User: My target is a response regulator receiver from Desulfovibrionaceae, possibly one domain of a larger protein.

Target: MAGKRFLIVDDDQRFAELVALTLSRYADCVVSLGGGDAVLQFQHHLRKNEPFDAVIMDIEMPGMTGHEVVARMRETEKSNGINPLHAFKLIMLTAHKDVKNISSSFFRGGADAFIPKEQTSEKLVSELKKINLI

Starting nanobody: QLQLVESGGGLVQAGGSMRLSCAASGTSSILEMGWHRQAPGKQRELVARISDRGTKYDDSVKGRFTISRDNTKNTVYLQMNSLKVEDTAVYYCAAKVKLSRGGSFMIKMYWGQGTQVTVSS

Structure prediction before any mutation:
């Protein structure tokens, strides 16, 4: 049943910890507090043949943007021969209230779900169930 | 490495009381401790949990069970009162532990071996 790995990327440590606590019954949860660390963790686990099944990404981070982080992760999968059908699932989190406009742009960019951060406790588990991750 | 050691299970008559204990050793970074139970043919389910943010109980045990913690011993307790036959299960201690990994961290869940609680009519 267990055997999933999730990477949580958010510069807000208290929020990221809460997300990891919520998901820990379903998966081993690694938290990165910045985009650079997230790319390094993603690459490290892929090299160990322990890839992440999902990345839960804050869209609004200082420094490297969430889009830039995702692009580097997708490039890492491609250069390592990962079949697109087995690529990680991407869940984007945002503080913006206009989720509809943001989410339609993001679905063109390859996100599997888009959730307002204030609705994380209500929607995160159900969204992961919809995409058969848990 | 974290070890969780449960004690206190056994046989009890319906309406009775029992106290479970779980001592944790091997780490100081425990974020949450709690109890889950698994009845025959059922999925393991949360009974109660405790952390610095408070407690949570399954609806079926509210008012009857109390979770508490002794931080000086890294020990969690489950006081079970007004026990019912449907409380019969294997009870597992669980802990959520924060593990540092350079510039990141991981949250991992550890389980005890389980202790049988049997409530007879």
């Amino acid at each position: 049943m267990a055997g999933k790995r999730f990477l949580i990327v958010d510069d807000d440590q208290r929020f990221a910890e809460l997300v990891a606590l919520t998901l820990s019954r379903y998966a081993d949860c690694v938290v990165s507090l910045g985009g650079g660390d997230a790319v390094l963790q993603f690459q490290h686990h892929l090299r160990k043949n322990e890839p992440f099944d999902a990345v839960i990404m804050d869209i609004e981070m200082p420094g490297m943007t969430g889009h830039e982080v995702v692009a580097r992760m997708r490039e890492t999968e491609k250069s390592n021969g990962i079949n697109p059908l087995h690529a990680f699932k991407l869940i984007m989190l945002t503080a913006h209230k206009d989720v509809k406009n943001i989410s339609s742009s993001f679905f063109r960019g390859g996100a599997d779900a888009f959730i307002p951060k204030e609705q994380t406790s209500e929607k995160l588990v159900s969204e992961l169930k919809k995409i058969n991750l848990i | 490495q974290l070890q969780l050691v449960e004690s206190g299970g056994g046989l009890v008559q319906a309406g009775g009381s029992m106290r479970l204990s779980c001592a944790a050793s091997g780490t100081s970074s425990i974020l949450e401790m709690g109890w889950h139970r698994q009845a025959p043919g059922k999925q393991r389910e949360l009974v109660a949990r405790i952390s610095d943010r408070g407690t949570k109980y399954d609806d079926s045990v509210k008012g009857r069970f109390t979770i508490s913690r002794d931080n000086t011993k890294n020990t969690v307790y489950l006081q079970m009162n007004s026990l019912k036959v449907e409380d019969t299960a294997v009870y597992y201690c669980a802990a959520k532990v924060k593990l540092s990994r350079g510039g990141s961290f991981m949250i991992k869940m550890y389980w005890g071996q389980g202790t049988q609680v049997t409530v007879s009519s």

Where does the nanobody sit?

Reply: The site spans a target helix bearing E17, A20 and L21, a strand from D28 to S32, and another helix bearing Q41 and H45. The nanobody's CDR3 runs along that strand, pairing backbone to backbone. Numbering is sequential along each chain, not an antibody scheme. All structures and effects on binding here are computed predictions, presumably reasonable guesses but not measurements.

User: Binder I107, in CDR3, touches target E17, A20 and L21 and shares a backbone hydrogen bond with C29. What does I107→F do?

Reply: It is predicted to be very harmful. No reliable pose emerges, so I can only infer that the ring is too bulky for the space between helix and strand.

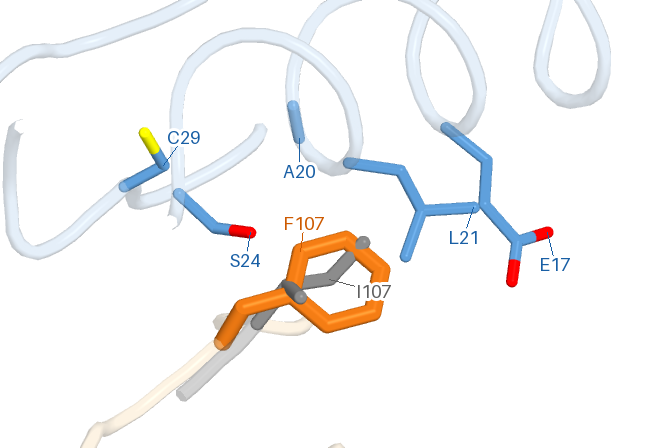
I107→F near target E17, A20, L21 and C29, with the old side chain gray, the new one orange and target residues blue. Only one of the repeated predictions is pictured each time, with dashes for its possible hydrogen bonds; some don't hold up in repeat predictions, and the text doesn't count them.

User: Binder F105 lies against target Q13, E17 and V31, pairing with the V31 backbone. What about F105→R?

Reply: This design is a far poorer predicted binder, with no dependable placement. Arginine might have paired with target E17, but it probably cannot replace the ring's nonpolar cover over V31.

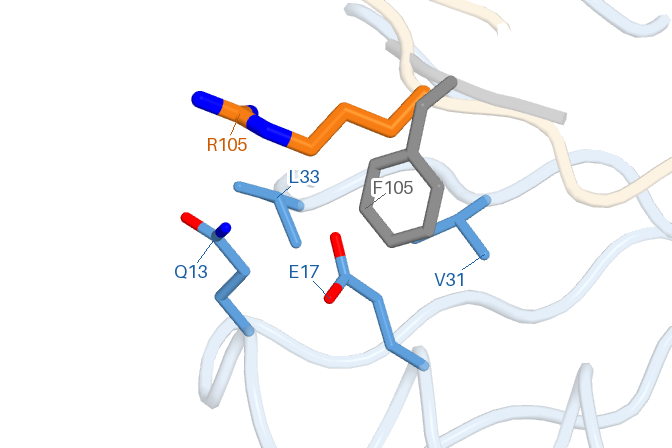
F105→R beside target Q13, E17, V31 and L33.

User: Also in CDR3, R101 hydrogen-bonds to target H45. How does R101→N fare?

Reply: It is predicted to be harmless, without a gain, so arginine stays. Asparagine loses the bond and only grazes target V30 and Q41, suggesting that the bond contributes little.

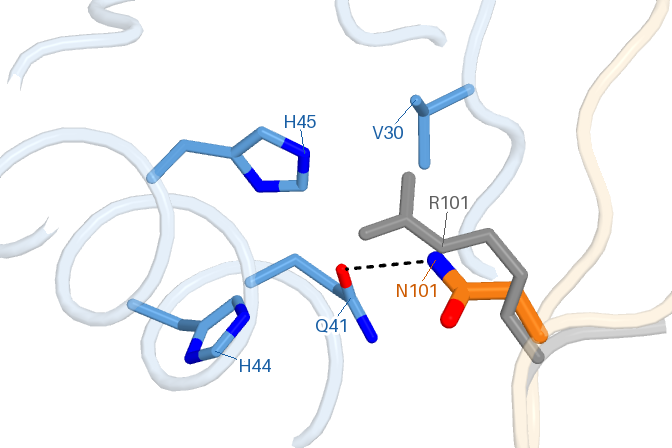
R101→N with target V30, Q41 and H45.

User: In CDR1, L31 rests against target E17 and L21. What happens with L31→I?

Reply: Predicted binding is essentially unchanged, and leucine stays. Isoleucine keeps target L21 but leaves E17, while other contacts shift, with binder M109 reaching target R25. Either nonpolar shape seems adequate here.

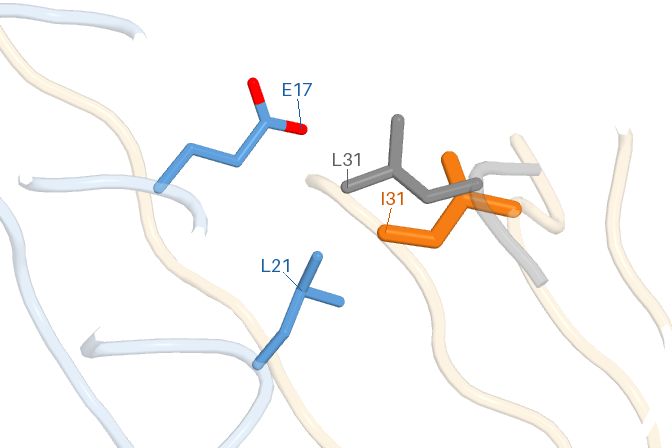
L31→I next to target E17 and L21.

User: S104, in CDR3, hydrogen-bonds to target Q41. And S104→V?

Reply: That is predicted to impair binding severely, leaving the pose uncertain. Valine removes the hydroxyl and adds a branch next to the paired backbones, and either change could be responsible.

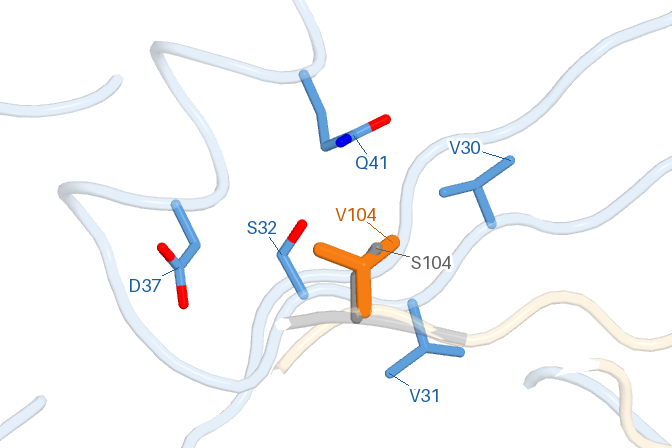
S104→V among target V31, S32, D37 and Q41.

User: Back at binder R101, with its bond to target H45, what does R101→S do?

Reply: It is predicted to be neutral, so the starting nanobody remains the best design so far. Serine makes no lasting target contact, though binder M109 gains one with target R25. The arginine again looks dispensable.

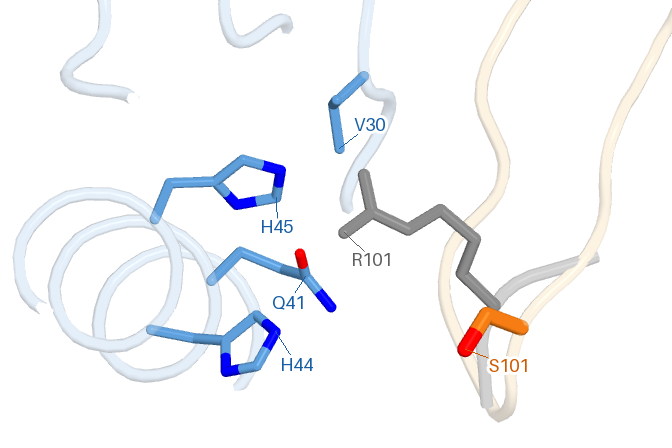
R101→S near target V30, Q41 and H45.

User: What about I107→V, where the binder's isoleucine touches target E17, A20 and L21?

Reply: This is predicted to improve binding and is carried forward. Valine, one carbon smaller, retains target A20 and the backbone bond to C29. Elsewhere, binder R53 gains a salt bridge to target E17 and binder M109 meets target R25, while binder K96 loses its hydrogen bond to target S24. A smaller nonpolar group may let the loop settle more comfortably, consistent with the phenylalanine result.

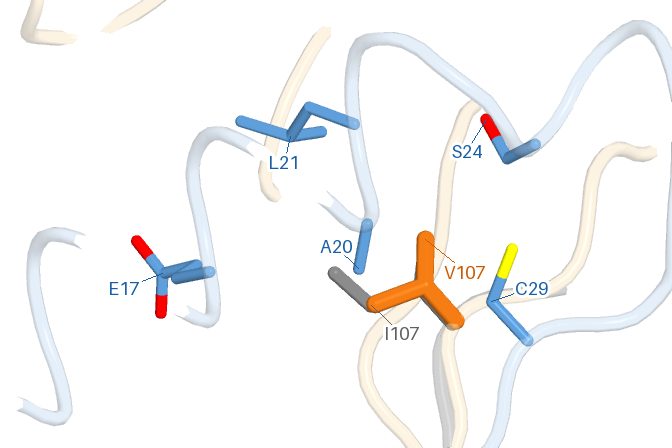
I107→V with target E17, A20, L21 and C29.

User: Besides bridging to target E17, R53 in CDR2 now touches target L18 and the like-charged R14, bonding to the latter's backbone. How does R53→E fare?

Reply: It is a poorer predicted binder than the best design so far. Glutamate forms a salt bridge with target R14 but gives up the other contacts, which apparently outweigh the new charge pair.

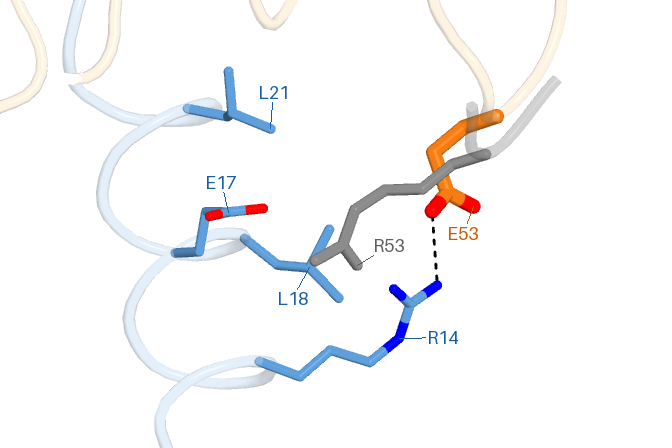
R53→E facing target R14, E17 and L18.

User: Binder R101 still hydrogen-bonds to target H45. What does R101→Y do?

Reply: It is predicted to be helpful, and joins V107 in the best design so far. Tyrosine keeps a bond to target H45 and lies against V30, Q41 and H45, so added packing is the likely benefit. The surroundings also adjust: binder S104 switches its hydrogen bond from target Q41 to the V31 backbone, binder F105 and M106 pick up target Q13 and V30 respectively, and binder R53 loses its bridge to target E17.

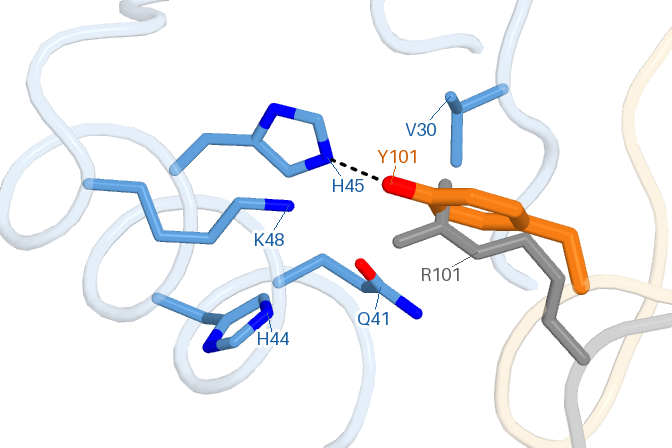
R101→Y beside target V30, Q41, H45 and K48.

User: K98, in CDR3, forms a salt bridge with target E17. And K98→R?

Reply: The substitution is predicted to be harmless but no better, so lysine stays. Arginine makes the same bridge, suggesting that either positive side chain serves.

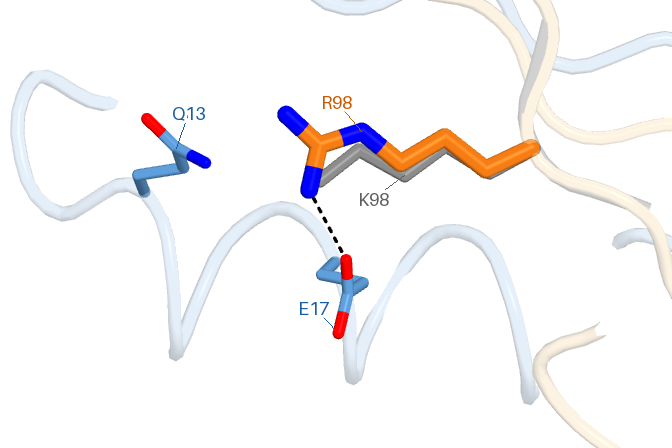
K98→R with target Q13 and E17.

User: Early in CDR3, K96 lies against target L21 and hydrogen-bonds to its backbone. What happens with K96→M?

Reply: It is predicted to impair binding greatly. Methionine touches target L21, S24 and R25, but the hydrogen bond disappears, as does packing between binder K108 and target D28. Lysine's amino group probably provides an anchor that extra nonpolar contact cannot replace.

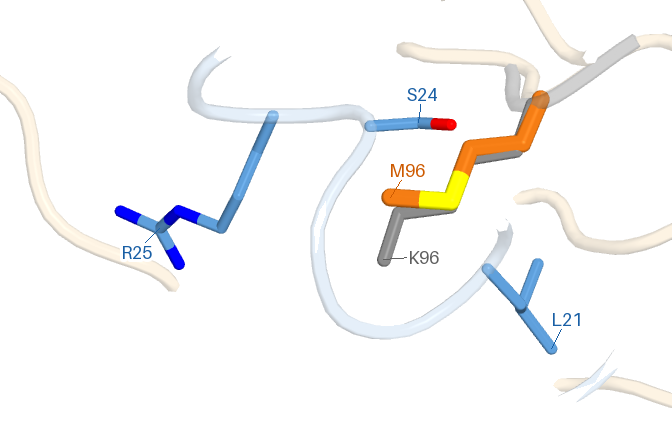
K96→M against target L21, S24 and R25.

User: With Y101 in place, binder R53 merely sits near the positive target R14. What does R53→E do in this setting?

Reply: Predicted binding stays about level, and arginine is retained. Glutamate again bridges to target R14. The earlier penalty has presumably gone because arginine now has no favorable contacts to lose, showing how a substitution's effect can depend on the rest of the design.

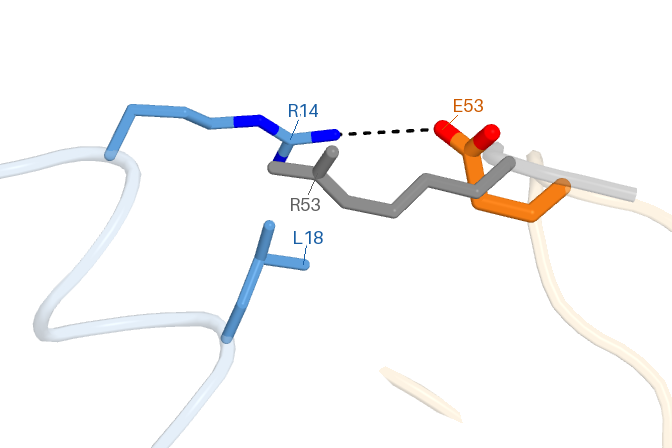
R53→E near target R14 and L18.

User: Binder V107 currently touches target A20 and S24 and pairs with the C29 backbone. What about V107→E?

Reply: This design is a much poorer predicted binder and cannot be placed with confidence. A likely cause is the cost of burying a charge beside the target's nonpolar A20 and L21.

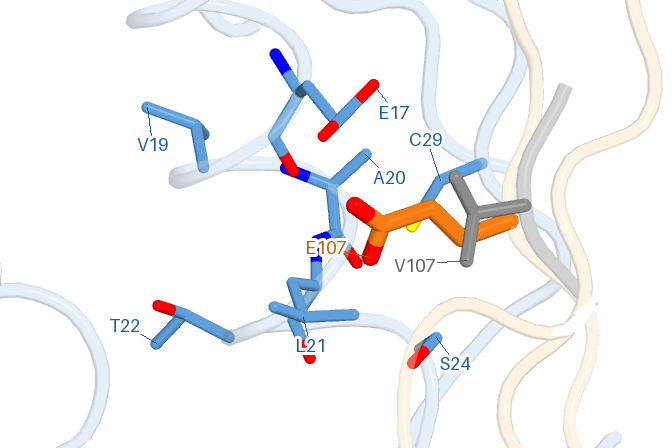
V107→E laid onto the earlier design's pose, with target A20, L21, S24 and C29.

User: Binder S104 now bonds to the backbone of target V31. How does S104→I fare?

Reply: It is predicted to be very harmful. Isoleucine contacts target V31, S32 and Q41 but loses that bond, and binder Y101 loses its packing against target V30 and Q41 and its bond to H45. Together with valine, this suggests that a branched nonpolar group both sacrifices a hydrogen bond and crowds the loop.

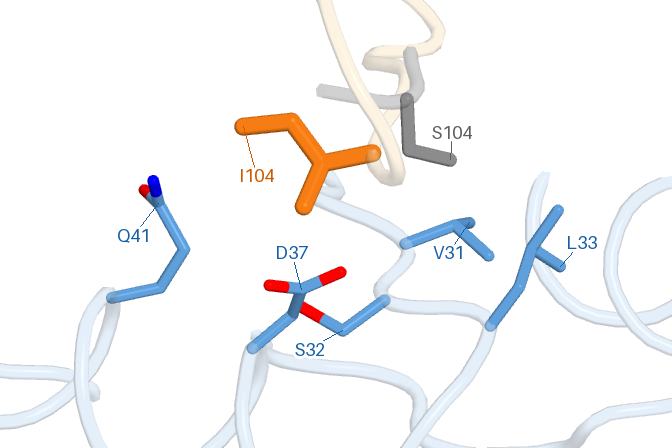
S104→I among target V31, S32, D37 and Q41.

User: Binder Y101 contacts target V30 and Q41 and bonds to H45. And Y101→L?

Reply: It is predicted to be harmless, though tyrosine stays. Leucine keeps target V30 and bonds through its own backbone to Q41. Binder S104 gains hydrogen bonds to target S32 and D37, while some packing further along CDR3 is lost. Nonpolar contact with target V30 may be what sets leucine and tyrosine apart from arginine, asparagine and serine.

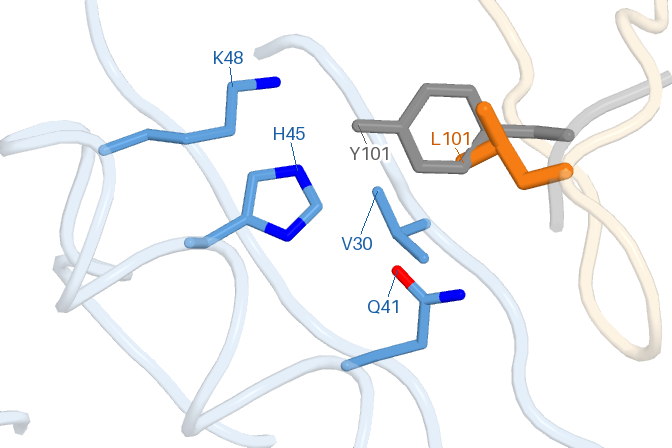
Y101→L beside target V30, Q41 and H45.

User: What does K96→L do, given the binder lysine's contact with target L21 and bond to its backbone?

Reply: It is predicted to impair binding sharply. There is no trustworthy pose to explain why, but leucine, like methionine, has no side-chain donor for that hydrogen bond.

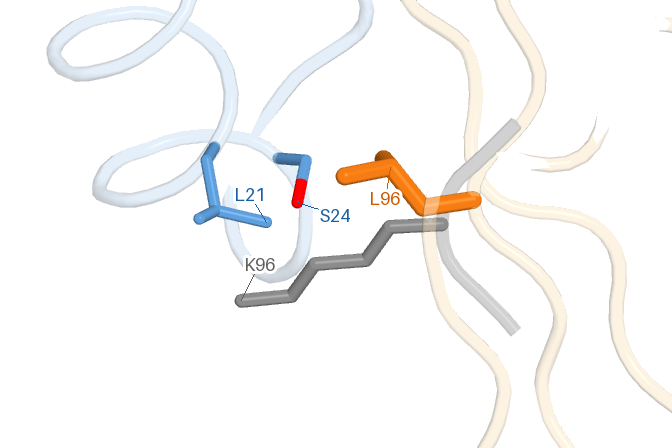
K96→L near target L21 and S24.

User: G102, in CDR3, only brushes target Q41. What happens with G102→N?

Reply: This is a better predicted binder and becomes the best design so far. Asparagine rests against target Q41 and hydrogen-bonds to it, while binder Y101 gives up its own contact there. The gain plausibly comes from giving the glutamine a polar partner where glycine has no side chain to offer.

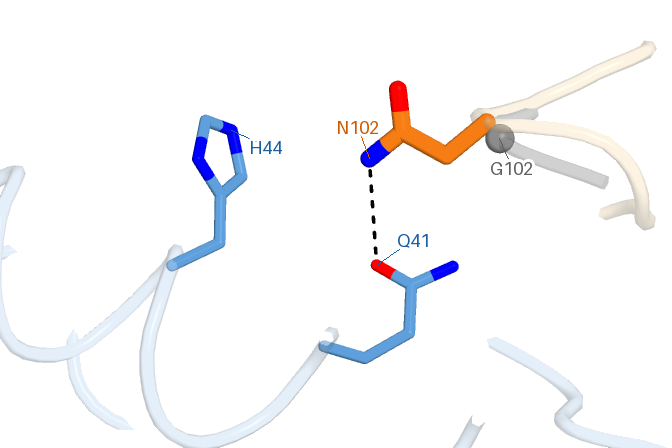
G102→N with target Q41 and H44.

User: Which design is best overall?

Reply: The one combining I107→V, R101→Y and G102→N. It is a far better predicted binder than the starting nanobody, with a confidently modelled interface.

Final nanobody: QLQLVESGGGLVQAGGSMRLSCAASGTSSILEMGWHRQAPGKQRELVARISDRGTKYDDSVKGRFTISRDNTKNTVYLQMNSLKVEDTAVYYCAAKVKLSYNGSFMVKMYWGQGTQVTVSS

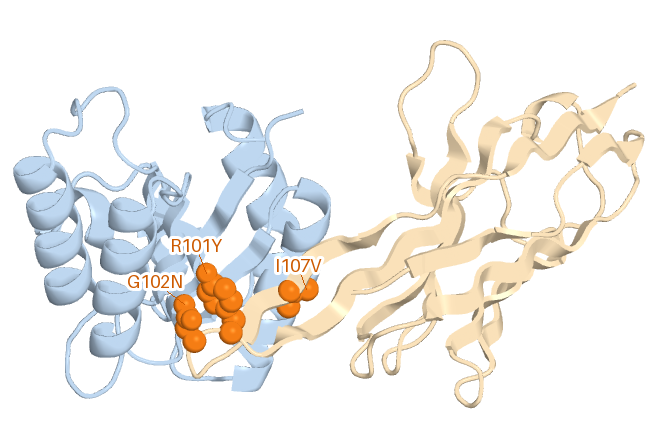
The whole final complex, with the target pale blue, the binder pale orange and side chains that differ from the start as orange spheres.

User: What does this target want from a binder?

Reply: The predictions favor a CDR3 that pairs with the target strand, with binder F105 and V107 bonding to the backbones of target V31 and C29. They favor keeping the ring at 105 and a small nonpolar side chain at 107. Alongside, binder M106 covers target D28 and V30, binder K108 forms a salt bridge with target D28, and binder M109 meets target S24 and R25.

Around that core, the preferred binder has lysine at 96 to bond to the target L21 backbone, and a small polar serine at 104. Tyrosine or leucine at 101 suits target V30, and asparagine at 102 suits target Q41. Either lysine or arginine at binder 98 can face target E17, and either leucine or isoleucine at binder 31 can meet target L21.

On the binder, the predictions argue against a large ring or negative charge at 107, arginine at 105, branched nonpolar residues at 104 and nonpolar replacements at 96. They also disfavor reversing the charge at 53 when that arginine is engaged with the target.